# Side-chain substitutions in a nanobody against an Achromobacter Hpt domain

The target is an Hpt domain-containing protein from Achromobacter marplatensis: MPHDPKVPQRGGEASRRADPGPAVPASLRRLFLDTMSSDVATLEQSLAQRDGQAAQLMLHRIRGALAMVKLTEILTRVDAFDTQVRRDGWNEHAFRMASRLMLELRAFLVQV

The starting binder is a 112-residue nanobody (VHH): EVQLVESGGGLVQAGGSLRLSCVASGIGADLDYMAWYRQPPGNERDWVATIFRTTTSYADSVKGRFTVSRDNAKNTLYLQMNSLEPEDTATYYCWDFYRDIWGQGTLVTVSS

Folding the sequences together gives this model.
Amino acid sequence: MPHDPKVPQRGGEASRRADPGPAVPASLRRLFLDTMSSDVATLEQSLAQRDGQAAQLMLHRIRGALAMVKLTEILTRVDAFDTQVRRDGWNEHAFRMASRLMLELRAFLVQV
Amino acid sequence: EVQLVESGGGLVQAGGSLRLSCVASGIGADLDYMAWYRQPPGNERDWVATIFRTTTSYADSVKGRFTVSRDNAKNTLYLQMNSLEPEDTATYYCWDFYRDIWGQGTLVTVSS
Repeated sequence: MPHDPKVPQRGGEASRRADPGPAVPASLRRLFLDTMSSDVATLEQSLAQRDGQAAQLMLHRIRGALAMVKLTEILTRVDAFDTQVRRDGWNEHAFRMASRLMLELRAFLVQV
Repeated sequence: EVQLVESGGGLVQAGGSLRLSCVASGIGADLDYMAWYRQPPGNERDWVATIFRTTTSYADSVKGRFTVSRDNAKNTLYLQMNSLEPEDTATYYCWDFYRDIWGQGTLVTVSS
């Protein structure tokens, strides 16, 4: 039996943009989207007000939600940021990175 | 490609005012997530003000004296600087969070 089937590795697409996939059961998708949209909006306001502590708390909630539905690529970027801010603190670079990550999350949520 | 060009800097006496402009050009240019930074001579860039959509925030050192605003019809971000002090002497830069780009800077010199 040769082969593999062509199961393309994930990269096919699943077009992450349009596919929250089987990791989010349909019955939970609305709750996930509503909760994440609210948390990302709060994150945006925290960053706009330069409140790193509040922003970090919201990123922690967002990280938990991403982990529960196994959105690994975005989760990896959130984890990398968390490691960096724990090492270097909320300096100007951290605010810029967190803001760009927030914008990435908004773009992702539009596609779900 | 989006480009940012600052202008409006110059020499001004303490107590005076200047208005800086940051003109954005290019496809997809919008100014929803922007900031002003400044770099005093011999120092690192410091955050001055942020505008995320309608939310603004300011560094303590400029609060009450500086106002950031945006004119979407002209694709221009403004920084109104009043009651200038010698410590405001710096090269001022606009920053686009969405696109991760800086303008070239405009020099403001405030003399005693």

The site is mostly helical. One stretch of the target contributes Glu44, Gln45, Leu47, Ala48 and Gln49, followed by Arg50 in a loop. Another contributes Glu92, Phe95, Arg96, Ser99, Arg100, Met102, Leu103 and Arg106. The nanobody meets this surface with all three CDR loops and with framework residues Tyr37, Trp47 and Trp102. Residues are numbered sequentially along each chain, not by an antibody scheme.

All structures and binding effects here, however reasonable they seem, are computed rather than measured. Each mutant is built from and compared with the working design, the best so far, which at first is the starting nanobody.

## 1. Y33L

Y33L is predicted to destabilize the complex severely. The binder's Tyr33, in CDR1, hydrogen-bonds to the target's Glu44 and packs against Glu44, Met102 and Leu103. With leucine there, the model finds no reliable way to dock the nanobody. Leucine is hydrophobic but shorter and without a hydroxyl, so it probably cannot serve a patch that is part polar and part nonpolar. Tyr33 stays.

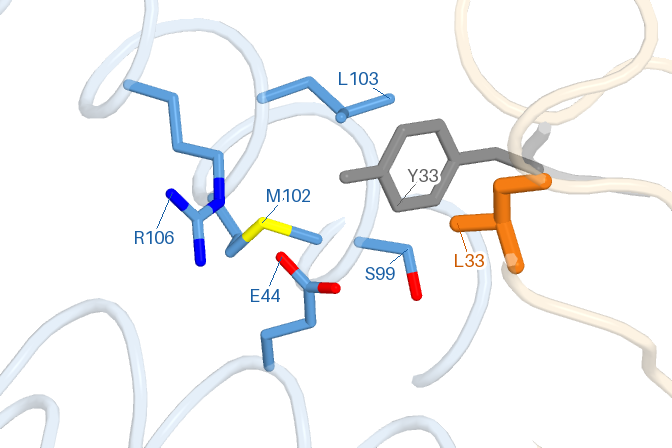
Y33L overlaid on the working design near Glu44, Met102 and Leu103, with the old side chain gray, the new one orange and target residues blue. Each close-up shows one of several predicted models, with close polar atoms joined by dashes; the text goes by what most predictions agree on, which may be fewer bonds.

## 2. D32I + Y33R + T54D

With D32I + Y33R + T54D, predicted binding is far weaker. The binder's Asp32 (CDR1) and Thr54 (CDR2) have no steady target contact to lose, whereas Tyr33 does, and the mutant has no dependable binding mode. Arginine might pair with the target's Glu44, but it would bring positive charge near Met102, Leu103 and Arg106. The loss of tyrosine is a likely cause, though the other substitutions may contribute. None is kept.

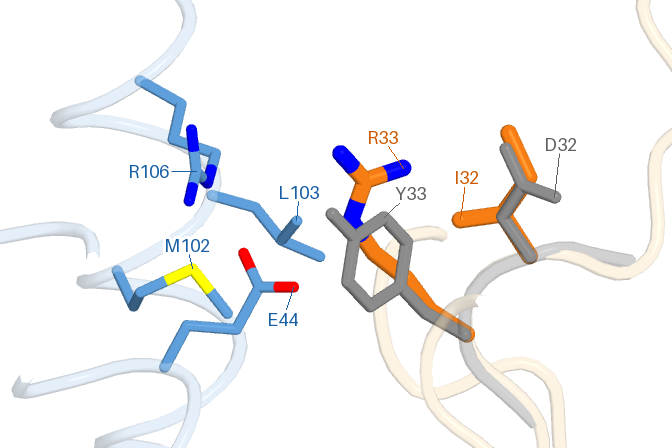
Y33R and D32I overlaid on the working design, with the target's Glu44, Met102, Leu103 and Arg106.

## 3. F52L

The F52L mutant is much less likely to bind, by the model. The binder's Phe52, in CDR2, rests against the target's Leu47, Ala48, Ser99 and Met102, bridging both stretches of the site. The leucine mutant cannot be placed with confidence. Hydrophobicity alone is apparently insufficient, and the size and flat shape of the ring may matter. Phe52 is retained.

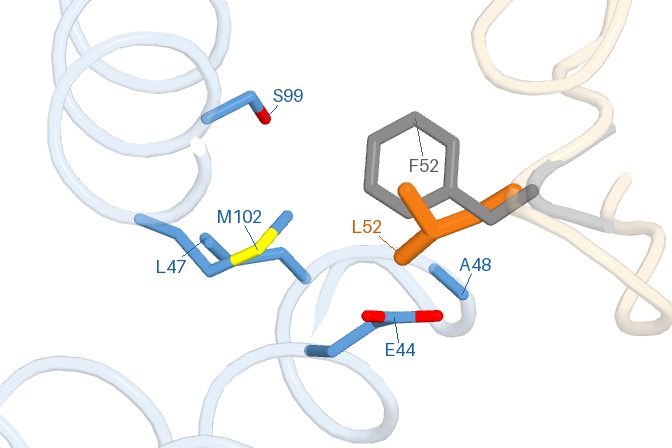
F52L superimposed on the working design among the target's Leu47, Ala48, Ser99 and Met102.

## 4. D100S

Predicted affinity is far lower for D100S. The binder's Asp100, in CDR3, lies against the target's Arg100 and forms a salt bridge with it. Serine is shorter and neutral, and the mutant yields no trustworthy complex. The charge pair therefore seems to be an anchor of the interface, and Asp100 stays.

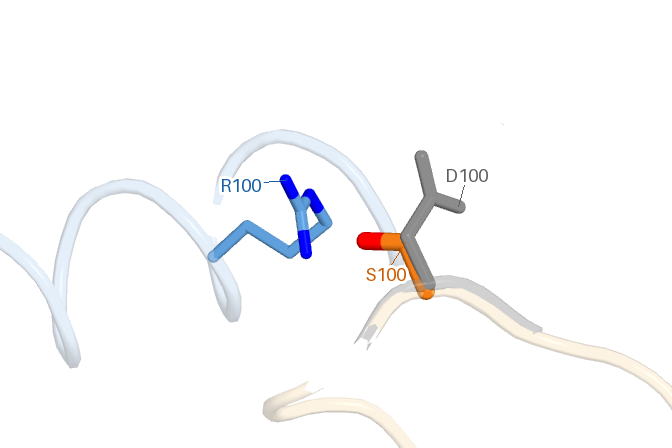
D100S overlaid on the working design beside the target's Arg100.

## 5. R53I + F97L + Y98W

The combination R53I + F97L + Y98W is expected to hurt binding. In CDR2, the binder's Arg53 forms a salt bridge with the target's Glu44 while sitting near the like charge of Arg106; isoleucine makes no steady contact. In CDR3, Leu97 keeps the backbone hydrogen bond to the target's Arg100 but loses the packing of Phe97 on Arg96 and Ser99. Trp98, like the tyrosine it replaces, packs on the target's Leu103 and bonds to Arg100 through its backbone.

Elsewhere, the binder's Tyr37 and Phe52 stop packing on the target's Glu92 and Ser99, respectively. Looser packing may explain the result, but no single substitution can be blamed. The working design is unchanged.

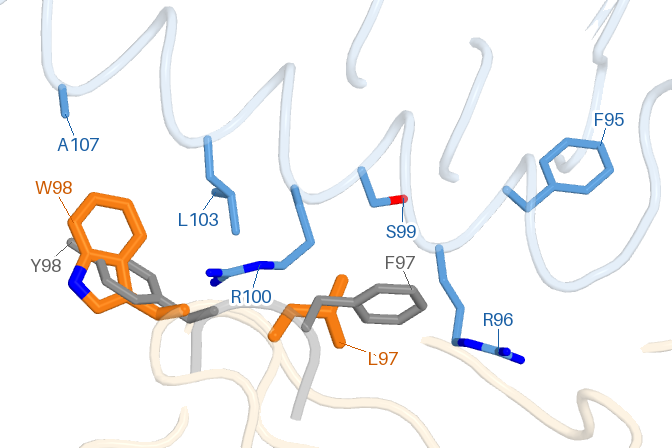
Y98W and F97L near the target's Arg96, Ser99, Arg100 and Leu103.

## 6. T50Q

T50Q is predicted to stabilize the complex. The binder's Thr50, in CDR2, only grazes the target's Ala48 and Arg50. Glutamine reaches farther, hydrogen-bonding to the backbone of Leu47 and Ala48, and both bonding to and packing on Arg50.

Backbone carbonyls near the end of a helix often lack partners. An amide can donate hydrogen bonds to them while accepting one from arginine, which plausibly explains the gain. Gln50 enters the working design.

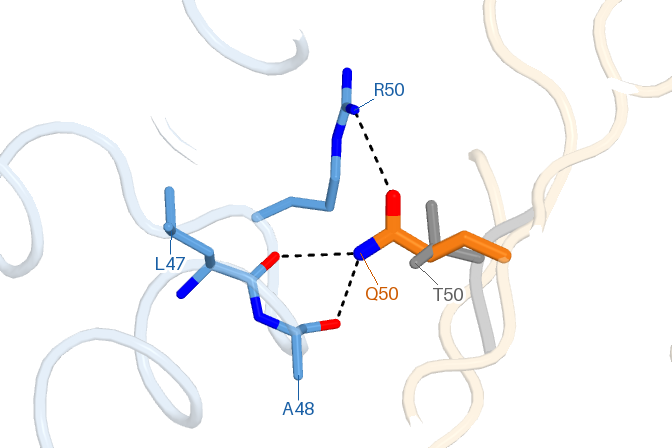
T50Q beside the target's Leu47, Ala48 and Arg50.

## 7. Y98T

Predicted binding is stronger with Y98T. In the working design, the binder's Tyr98 packs on the target's Leu103. Threonine gives up that contact, and its backbone forms a hydrogen bond to the target's Arg100, a bond the starting design also has at this position. A small, branched side chain may help CDR3 present its backbone to the arginine, although the contacts do not establish this. Thr98 is carried forward.

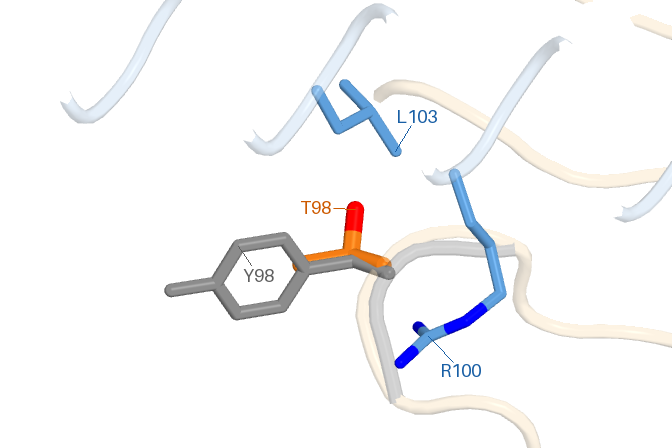
Y98T with the target's Arg100 and Leu103.

## 8. Y33R + T55L + T98F

Y33R + T55L + T98F makes the nanobody far less likely to bind, by the model. The substitutions remove the Tyr33 ring from the target's Glu44, Met102 and Leu103, enlarge CDR2 residue Thr55 where it packs on the target's Ala48, and return a ring to position 98, whose backbone bonds to the target's Arg100. No convincing docked structure results. The effects cannot be separated, but the outcome agrees with the earlier replacements of Tyr33. All three are discarded.

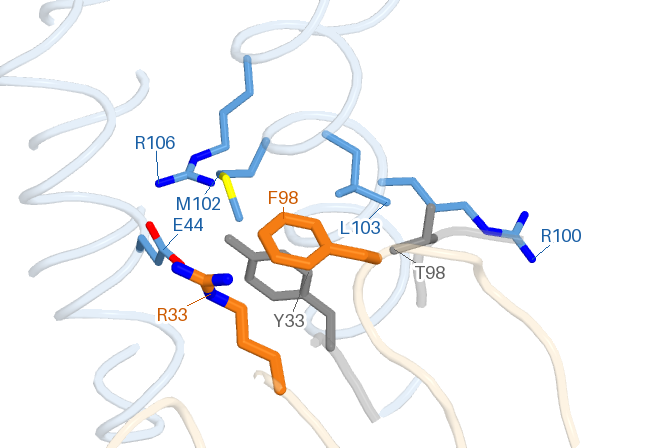
Y33R and T98F with the target's Glu44, Arg100, Met102, Leu103 and Arg106.

## 9. Q50D

Q50D is expected to hurt binding badly. The binder's Gln50 bonds to the target's Arg50 and to the backbone of Leu47 and Ala48; with aspartate, the model no longer settles on a binding mode. An acid beside arginine looks attractive, but aspartate is shorter, cannot donate hydrogen bonds and would face the electron-rich carbonyl oxygens. That mismatch could explain why it fares so poorly when even threonine allows docking. Gln50 stays.

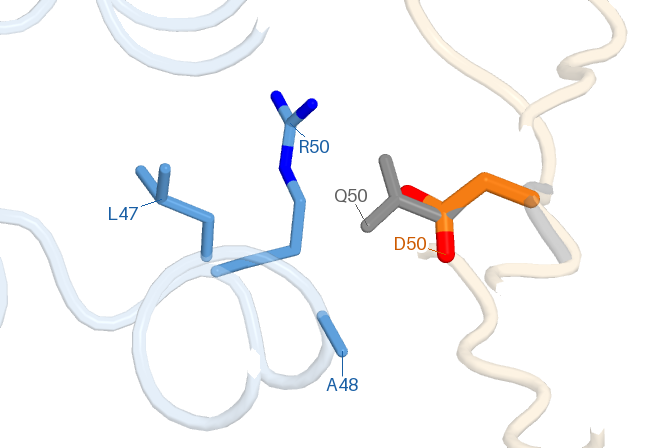
Q50D overlaid on the working design near the target's Leu47, Ala48 and Arg50.

## 10. F52W

For F52W, predicted affinity is lower. The binder's Phe52 now packs on the target's Leu47, Ala48 and Met102, and tryptophan extends this to Glu44 and Ser99. Its neighbors lose out, however: Tyr33 stops packing on the target's Met102, Gln50 stops packing on Arg50, and Tyr37 loses a hydrogen bond to Arg96. The larger ring seems to gain contact by disturbing the surrounding fit, and Phe52 is kept.

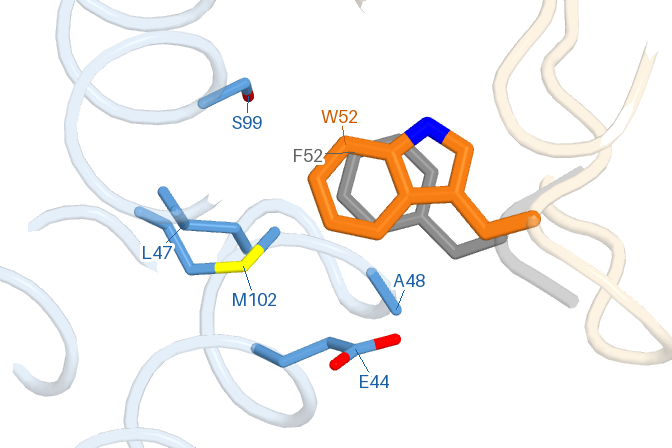
F52W among the target's Glu44, Leu47, Ala48, Ser99 and Met102.

## 11. S57R

S57R is predicted to destabilize the complex greatly. The binder's Ser57, in CDR2, hydrogen-bonds to the backbone of the target's Ala48. Arginine loses this bond and lies against Gln49 instead, and the nanobody shifts on the target. A long, charged side chain probably cannot fit where a short hydroxyl meets the backbone. Ser57 remains.

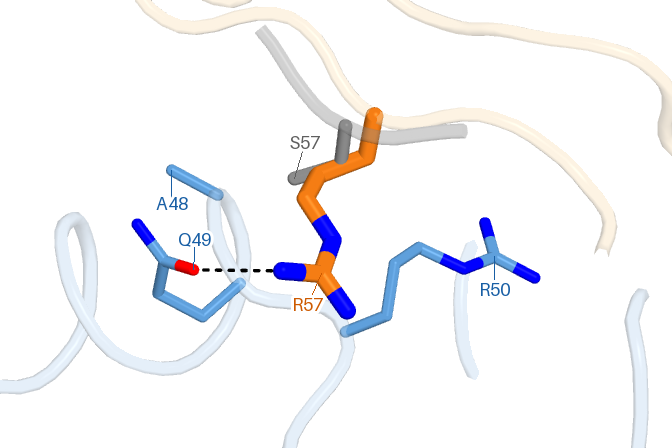
S57R near the target's Ala48, Gln49 and Arg50.

## 12. R99Y

With R99Y, predicted binding is weaker. The binder's Arg99, in CDR3, only brushes the target's Arg100, and tyrosine makes an equally faint contact with Val7, near the target's N terminus. These marginal contacts do not explain the result. The substitution is dropped.

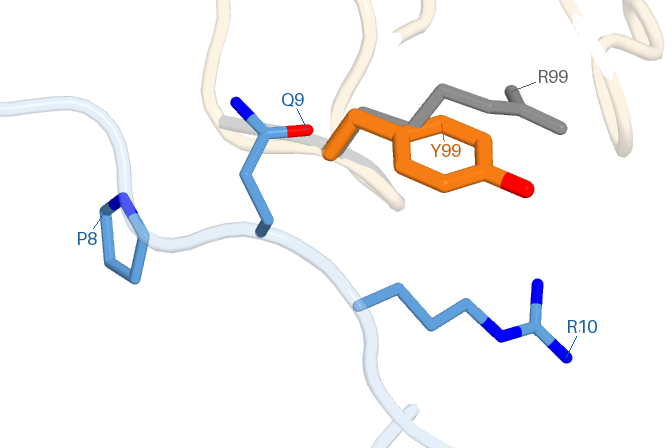
R99Y near the target's Pro8, Gln9 and Arg10, with the working design overlaid on the mutant complex.

## 13. R53Q + R99Y + D100S

Predicted affinity falls steeply with R53Q + R99Y + D100S. The binder gives up the charges behind the salt bridges from Arg53 to the target's Glu44 and from Asp100 to the target's Arg100, and its placement becomes uncertain. D100S and R99Y are each unfavorable alone in the model, so this mutant says little about glutamine at 53. The working design stands.

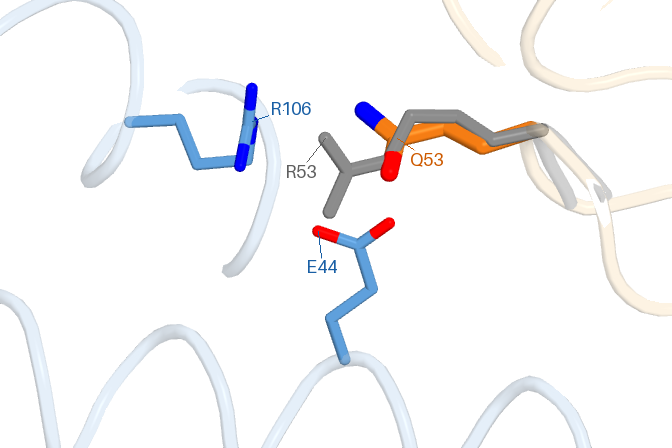
R53Q superimposed on the working design, with the target's Glu44 and Arg106.

## 14. R53I + T55V + F97V

R53I + T55V + F97V is expected to help binding. The binder's Ile53 hardly contacts the target's Glu44, so the salt bridge is gone, but so is the like charge near Arg106. Val55 packs on the target's Ala48 as threonine does, now with a wholly nonpolar side chain. Val97 keeps the backbone bond to the target's Arg100 and the packing on Ser99, while trading Arg96 for Leu103.

The rest of the interface adjusts. The binder's Tyr33 gains a hydrogen bond to the target's Arg106, Tyr37 exchanges its bond to Arg96 for one to Arg50, and Phe52 packs on Phe95 in place of Met102. Relieved repulsion and better nonpolar packing may both contribute, but the credit belongs to the set, especially as R53I also appears in the unfavorable mutant 5. All three substitutions join the working design.

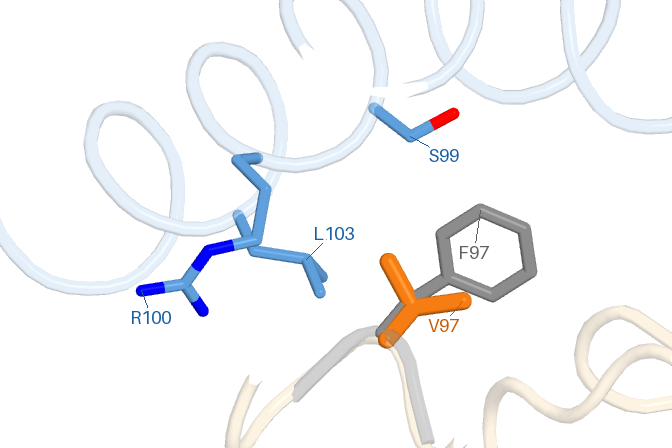
F97V near the target's Ser99, Arg100 and Leu103, with the preceding design overlaid on the mutant complex.

## 15. F52M

The F52M mutant is less likely to bind, by the model. Methionine touches the same target residues as the binder's Phe52, namely Leu47, Ala48 and Phe95, but the binder's Tyr37 loses its hydrogen bond to the target's Arg50. A flexible chain may support this region less firmly than a rigid ring. Phe52 stays.

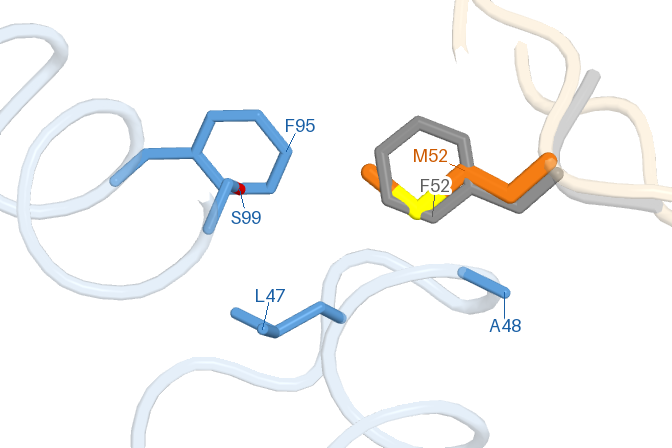
F52M among the target's Leu47, Ala48, Phe95 and Ser99.

## 16. Q50L + F52P + S57G

Predicted binding is much weaker for Q50L + F52P + S57G. Leucine and glycine cannot make the side-chain hydrogen bonds of the binder's Gln50 and Ser57 around the target's Ala48. Proline removes the ring that packs on Leu47, Ala48 and Phe95, and may also distort CDR2. The model offers no credible complex, and the share of each substitution is unknown. None is kept.

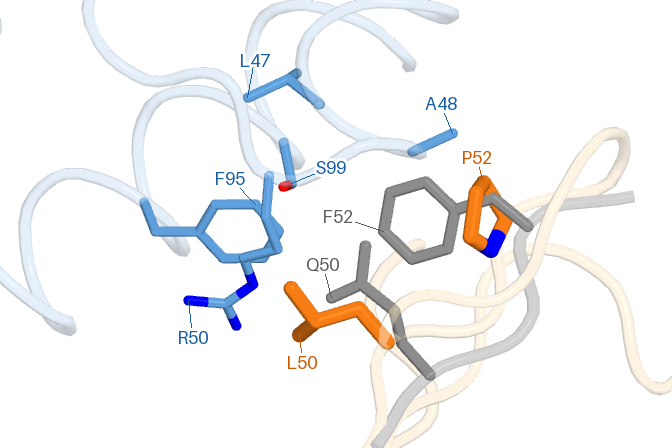
Q50L and F52P overlaid on the working design near the target's Leu47, Ala48, Arg50 and Phe95.

## The resulting design

Mutant 14 is the best overall, carrying T50Q + R53I + T55V + F97V + Y98T. Its interface is modelled with confidence, and its predicted binding is far stronger than that of the starting nanobody.

Its sequence is: EVQLVESGGGLVQAGGSLRLSCVASGIGADLDYMAWYRQPPGNERDWVAQIFITVTSYADSVKGRFTVSRDNAKNTLYLQMNSLEPEDTATYYCWDVTRDIWGQGTLVTVSS

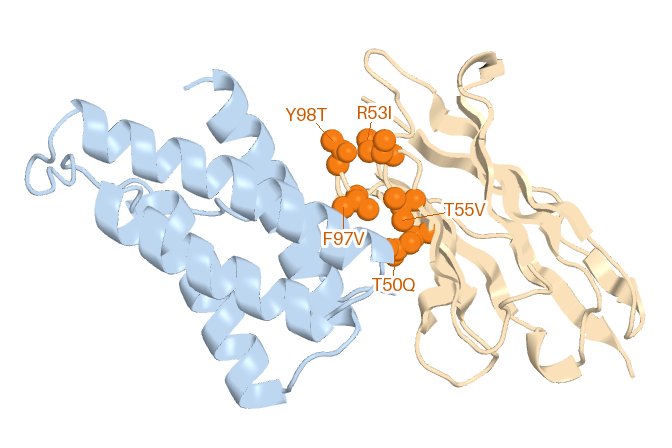
The final complex, with the target pale blue, the binder pale orange and the side chains that differ from the start as orange spheres.

## What this target wants from a binder

The predictions favor two precisely sized aromatic residues. Tyrosine at binder position 33 packs on the target's Met102 and Leu103 while hydrogen-bonding to Glu44 and Arg106. Phenylalanine at 52 covers the target's Leu47, Ala48 and Phe95, and is preferred to leucine, methionine and tryptophan.

The target's backbone at Leu47 and Ala48 favors neutral hydrogen-bond donors: glutamine at binder position 50, which also reaches the target's Arg50, and serine at 57. The target's Arg100 favors aspartate at binder position 100, along with backbone bonds from 97 and 98. Threonine is preferred to tyrosine at 98, whereas Ile53, Val55 and Val97 are supported only as a group. The binder's Tyr37, Trp47, Trp95 and Trp102 complete the interface against the target's Arg50, Glu92, Arg96 and Arg100, though their individual worth is untested.

The predictions argue against replacing the rings at binder positions 33 and 52, removing the charge at 100, or placing aspartate at 50, arginine at 57 or tyrosine at 99. They favor side chains that fit their target partners without disturbing the contacts next to them.